Designing a minibinder against a Staphylococcus DsbA family protein

Target sequence: MGSNESNAKVVLYGDLRCPHCKDFHKNTFPRIKKDYIDKGKISFEYRDLGILGFGSFKLGKLSYVIDKHAPNEYWNYIDAALNINANPDKLISDLNVSKNIRDKIKKDYKEKIIMLQKMEYINVVN

Starting binder: VLELRATDSDGNLEFALVIYFTDPENPDIRDLIKIIYRFIASVQGKDDDDEEVEKFLDRLKAYQ

Folding the sequences together gives this model.
Amino acid sequence: MGSNESNAKVVLYGDLRCPHCKDFHKNTFPRIKKDYIDKGKISFEYRDLGILGFGSFKLGKLSYVIDKHAPNEYWNYIDAALNINANPDKLISDLNVSKNIRDKIKKDYKEKIIMLQKMEYINVVN
Amino acid sequence: VLELRATDSDGNLEFALVIYFTDPENPDIRDLIKIIYRFIASVQGKDDDDEEVEKFLDRLKAYQ
């Protein structure tokens, strides 16, 4: 999300069931979006960790499948998953996609084993 | 690059916010870092007043 030519990039490594990720999305992210992303000052990326249990793993897997088959709906899915405690079936039904694309998503989601990405090493100041 | 991590009481990672930037003296970058720092501090139950934020930014500048 945002401009590739921006001065900075923010990456959220998170989990769609993490309460702090939901809090960030509700209470902090709108300000960052309004003042930075929408103004072309930064780009923003979400990377799913899938670490808080089987339910969070399923939501992370679904995010990958949606990005593959309907990338224009990816951020709508992330937004819905962070704002609403909904199961994957409801989140799939809420996508604004054709029946054909929705069926592909359901099939891949049900059958696919996805290894979620490990975090890259980054030298940091804490 | 700046990585701000939130962990649970056992030390397990819950999330991270990673900021890539070219100039830590850019006012827009400094303000962005403040917003993210205050969120992480709030999650961890730490003080997020202006003095603590400015000390962090000064330390970050010196680290460069």

Every structure and effect described here comes from computer prediction, and none is measured.

1. What does L17F, in the binder's second strand, do? The predicted effect is positive. Leucine and phenylalanine both rest against target L12 and F24, but the larger, aromatic side chain probably fills this hydrophobic spot more fully. Binder A16 also gains contact with target M119, and binder F39 with target H20. This becomes the working design.

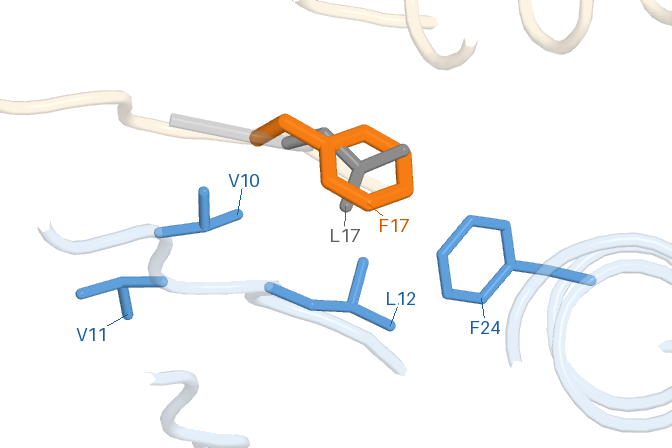
L17F beside target V10, V11, L12 and F24, with the old side chain in gray, the new one in orange and target residues in blue. Here and below, any dashes link polar atoms that lie close in one sampled model; the description keeps to bonds found in a majority of the models.

2. How does the binder fare with I19E/I36K? The predicted effect is strongly negative, and the pair is dropped. Both isoleucines, one in the second strand and one in the first helix, lie against target V10. With the mutations, the binder cannot be placed reliably. Burying charges in a nonpolar patch is a likely cause, though neither mutation can be blamed individually.

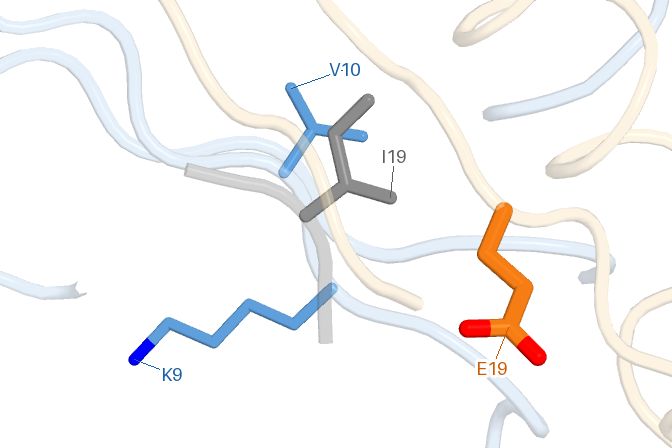
I19E, laid onto the earlier design's pose, near target K9 and V10.

3. What comes of Y63I, near the end of the second helix? The predicted effect is neutral. Isoleucine touches target V125 as tyrosine does, so the ring seems unnecessary. The working design keeps Y63.

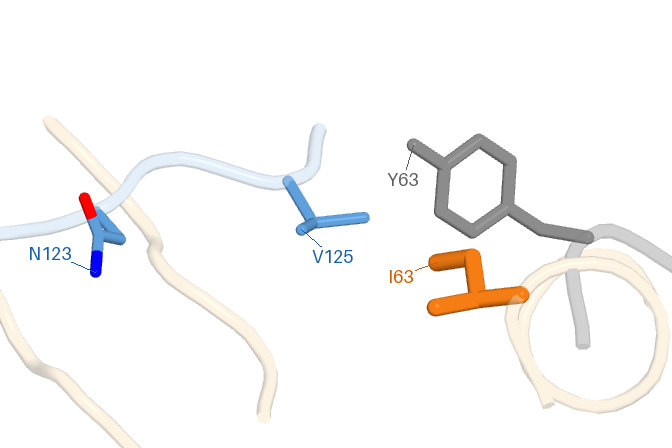
Y63I with target N123 and V125.

4. Does A16L/R59L make a difference? The predicted effect is negligible, and neither mutation is kept. Binder position 16 retains its backbone hydrogen bond to target Y13, while its packing shifts from target M119 to Y13. In the second helix, R59 only grazes target V125 and N126, and leucine finds no lasting partner. Binder V1 and Y63 lose contact with target I122 and V125, respectively.

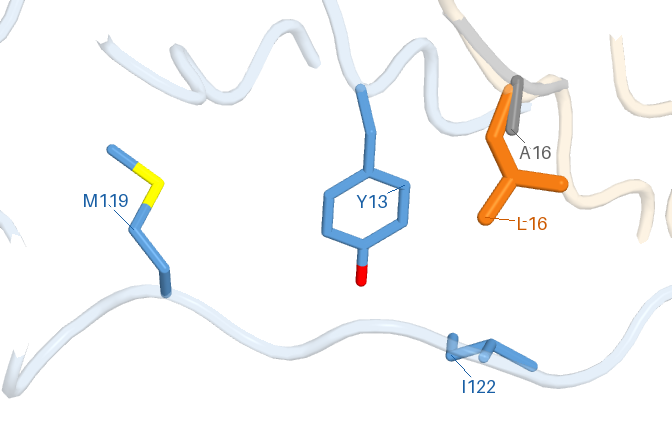
A16L among target Y13, M119 and I122.

5. What happens with F17A? Here the predicted effect is negative, so F17 stays. Phenylalanine sits against target L12 and F24, whereas alanine only brushes V11 and L12. Binder F15 also shifts from target H20 toward F24. Taken with the first design, this suggests that position 17 rewards hydrophobic bulk.

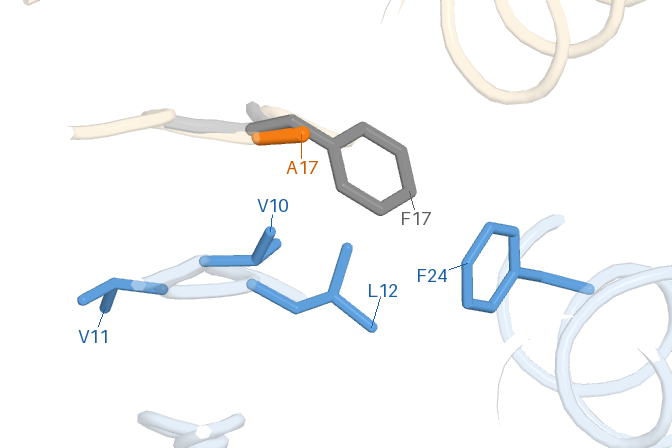
F17A beside target V10, V11, L12 and F24.

6. How does F15D/D28E turn out? The pair has a negative predicted effect and is set aside. In the second strand, F15 covers target L12, H20 and C21, but aspartate reaches only L12. In the first helix, E28 preserves the salt bridge that D28 makes with target K41 and adds a hydrogen bond involving its backbone and target Y36. Losing the ring is the likelier cause, although this design does not separate the mutations.

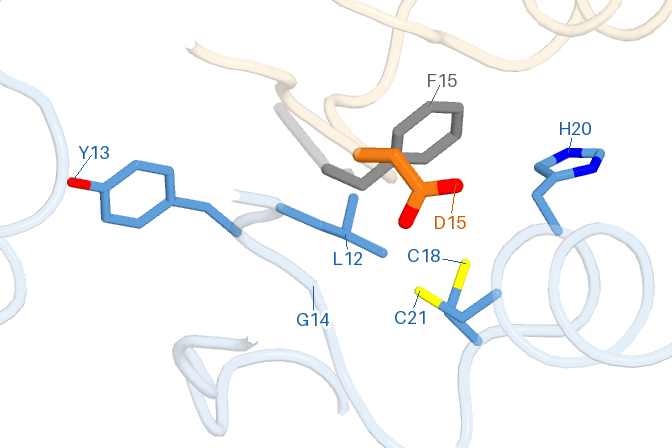
F15D near target L12, C18, H20 and C21.

7. What about L13F, in the loop before the second strand? The predicted effect is neutral. Leucine touches target M119, while phenylalanine meets target L49 and I51 instead, and binder A16 also loses M119. One hydrophobic contact appears to stand in for another. L13 remains.

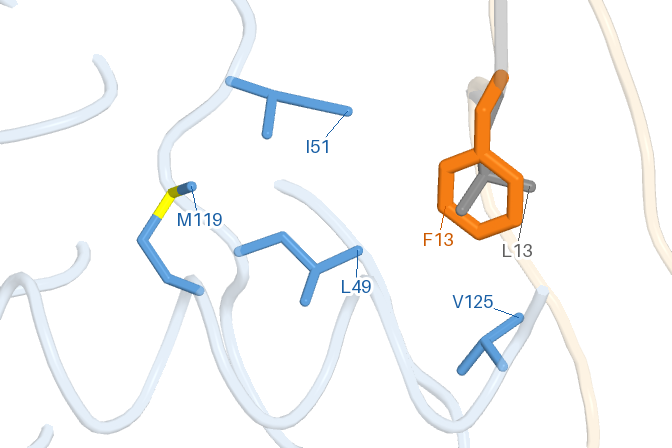
L13F with target L49, I51, M119 and V125.

8. Does Y63H change the picture? Its predicted effect is negligible, and it is not adopted. The smaller, more polar histidine fails to maintain tyrosine's contact with target V125, which suggests that this contact contributes little.

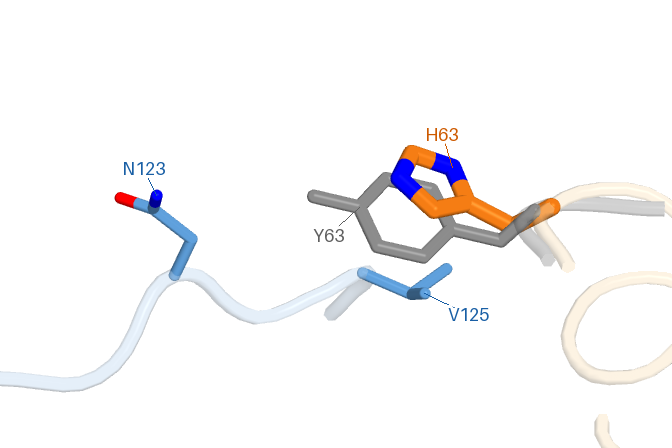
Y63H with target N123 and V125.

9. What follows from I19M? The predicted effect is again neutral. Methionine lies against target V10 just as isoleucine does, so this strand position seems to accept either a branched or a flexible nonpolar side chain. The working design retains I19.

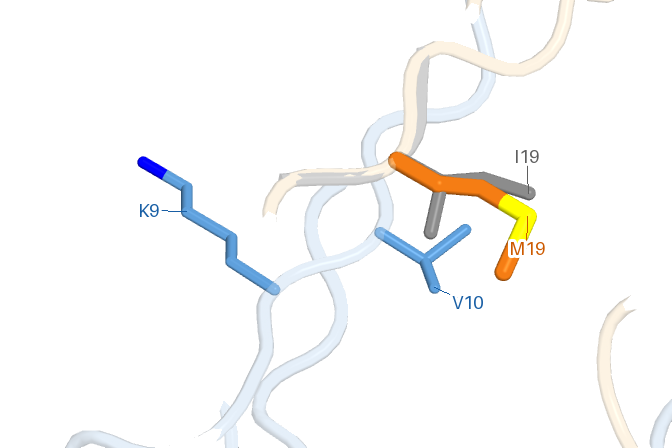
I19M next to target K9 and V10.

10. How does A16K/N26Q fare? The predicted effect is positive, and both mutations enter the working design. K16 keeps the backbone hydrogen bond to target Y13 and packs against that residue instead of M119, plausibly using the nonpolar stretch of its side chain. Binder loop position 26 only skims target N7 before and after. Binder I29 gains target A8, while binder V1 and Y63 lose their contacts. Leucine at 16 also reaches Y13, without a gain in design 4, so that contact is an incomplete explanation, and neither mutation can take sole credit.

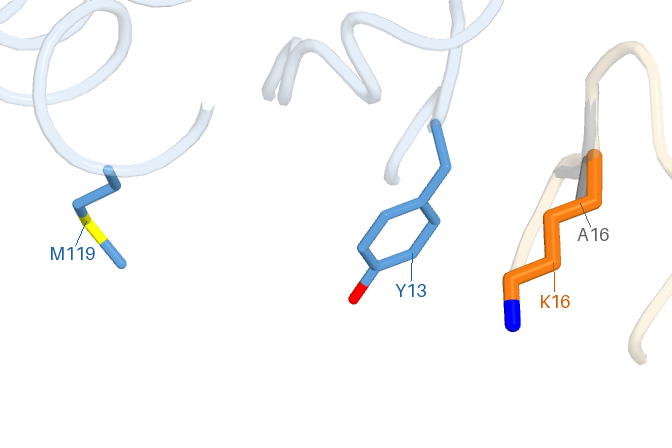
A16K beside target Y13 and M119.

11. What does T22S do in the loop after the second strand? The predicted effect is neutral, and T22 stays. Threonine makes a backbone hydrogen bond with target N7, whereas serine hardly reaches it. This bond at the end of the strand pairing appears dispensable.

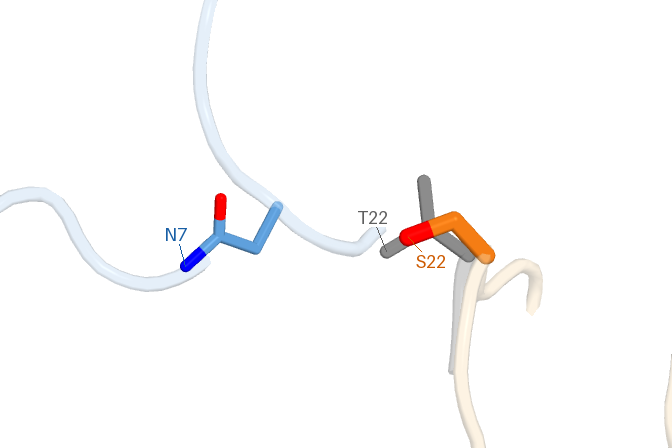
T22S near target N7.

12. Does E14Q, at the start of the second strand, matter? Its predicted effect is negligible, so it is left out. Both side chains make only glancing contact with target H20, L49 and I51, which may be why removing the charge goes unnoticed.

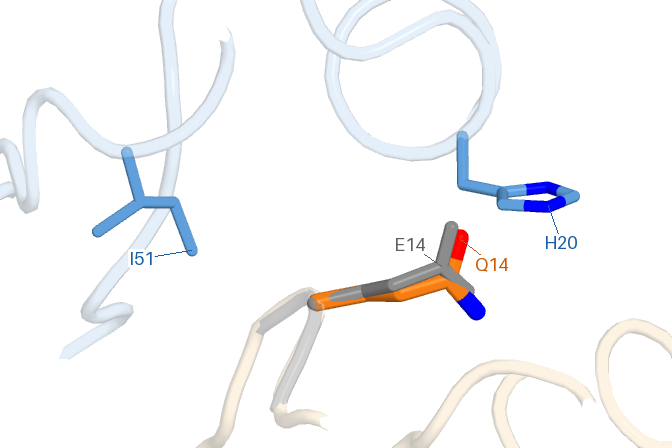
E14Q with target H20 and I51.

13. What results from L32F/F39V, both in the first helix? Together they have a neutral predicted effect and are not carried forward. F32 keeps leucine's packing against target I32, Y36 and I42 and adds V10, but loses the backbone hydrogen bond to Y36. Binder I36 meanwhile loses target V10. V39 still touches target F24 and adds T28. This helix face seems to tolerate some resizing of its hydrophobic residues, though opposing effects could be cancelling.

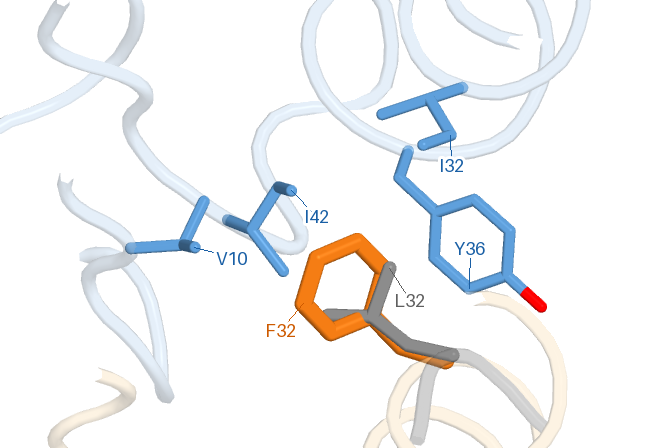
L32F among target V10, I32, Y36 and I42.

14. And V18I/F39A? The predicted effect is negative, and the working design is unchanged. Like valine, binder I18 forms a backbone hydrogen bond with target V11 and leans on target Y13. A39 still touches target F24, so the contacts do not explain the decline. Alanine may cover F24 too thinly, or isoleucine may crowd the strand.

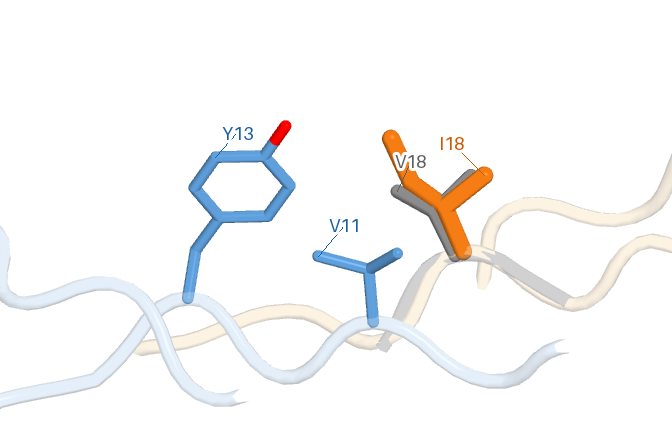
V18I beside target V11 and Y13.

15. What does F15N do? A large negative effect is predicted, and F15 is retained. Asparagine touches target C21 but gives up L12 and H20. This single mutation supports the inference from design 6 that a small polar side chain is a poor substitute for the phenyl ring.

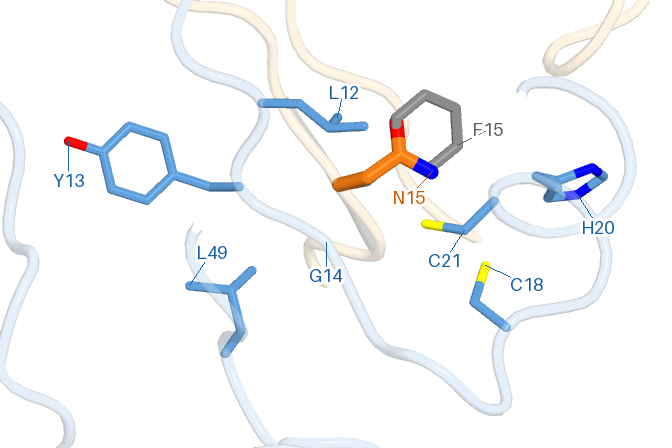
F15N near target L12, C18, H20 and C21.

16. How does L60V, in the second helix, turn out? The predicted effect is positive, and V60 joins the working design. Neither side chain has a persistent contact with the target, so direct contacts offer no explanation. Binder L32 does gain target V10, perhaps through a small shift in how the helices settle.

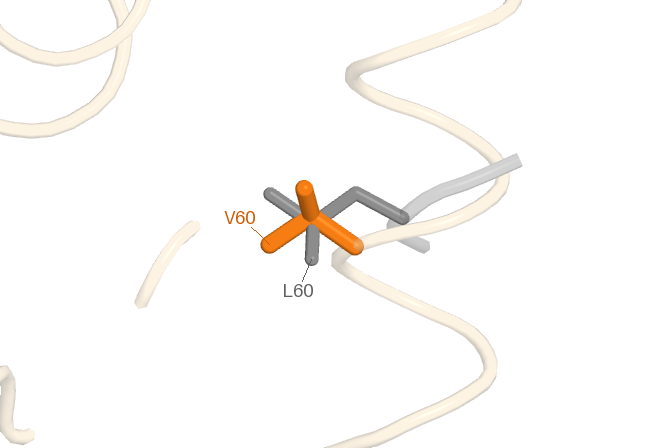
L60V, with no target residue close enough to be drawn.

17. What comes of D31E, in the first helix? The predicted effect is neutral, and D31 stays. Both acids lie at the fringe of target Y36, where extra length seems to offer little. Binder D28 gains a backbone hydrogen bond to Y36, while binder I29 loses target A8 and binder I35 loses Y36.

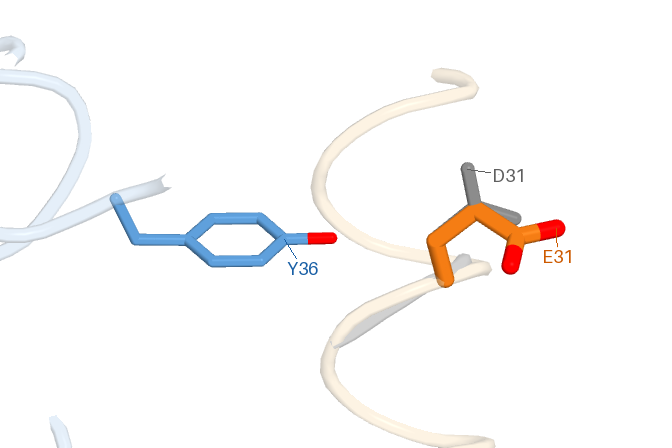
D31E near target Y36.

18. What happens with F15W? The predicted effect is strongly negative, and the mutation is discarded. Tryptophan still meets target H20 and C21 but loses L12. Its larger ring system probably cannot sit where phenylalanine does, so aromatic character alone seems insufficient.

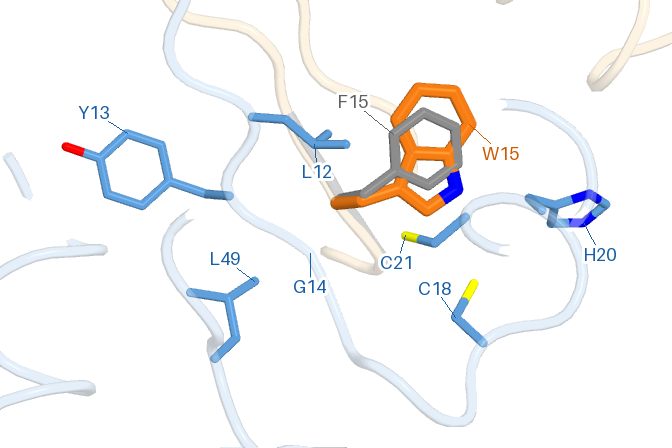
F15W near target L12, C18, H20 and C21.

The best design overall is design 16, which carries L17F/A16K/N26Q/L60V. Its interface is predicted with confidence, and the predicted effect relative to the start is strongly positive.

Final binder: VLELRATDSDGNLEFKFVIYFTDPEQPDIRDLIKIIYRFIASVQGKDDDDEEVEKFLDRVKAYQ

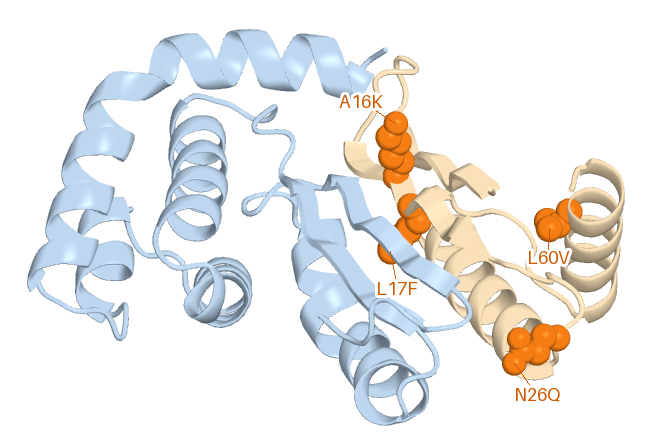
The whole final complex, with the target in pale blue, the binder in pale orange and side chains that differ from the start as orange spheres.

For this target, the predictions favor a binder strand whose positions 16, 18 and 20 pair through the backbone with target Y13, V11 and K9. Between these, they favor phenylalanine at 15 against target L12, H20 and C21, phenylalanine at 17 against L12 and F24, and isoleucine or methionine at 19 against V10.

Alongside the strand, the favored designs present a hydrophobic helix face, with binder positions 32, 35, 36 and 39 covering target V10, F24, I32, Y36 and I42. An acid at binder position 28 pairs with target K41, though its importance is untested. K16 with Q26, and V60, are favored for less clear reasons, while positions 13, 14, 22, 31 and 63 tolerate the substitutions tried.

The predictions argue against small polar residues or tryptophan at 15, alanine at 17, charges at 19 and 36 together, and isoleucine at 18 combined with alanine at 39.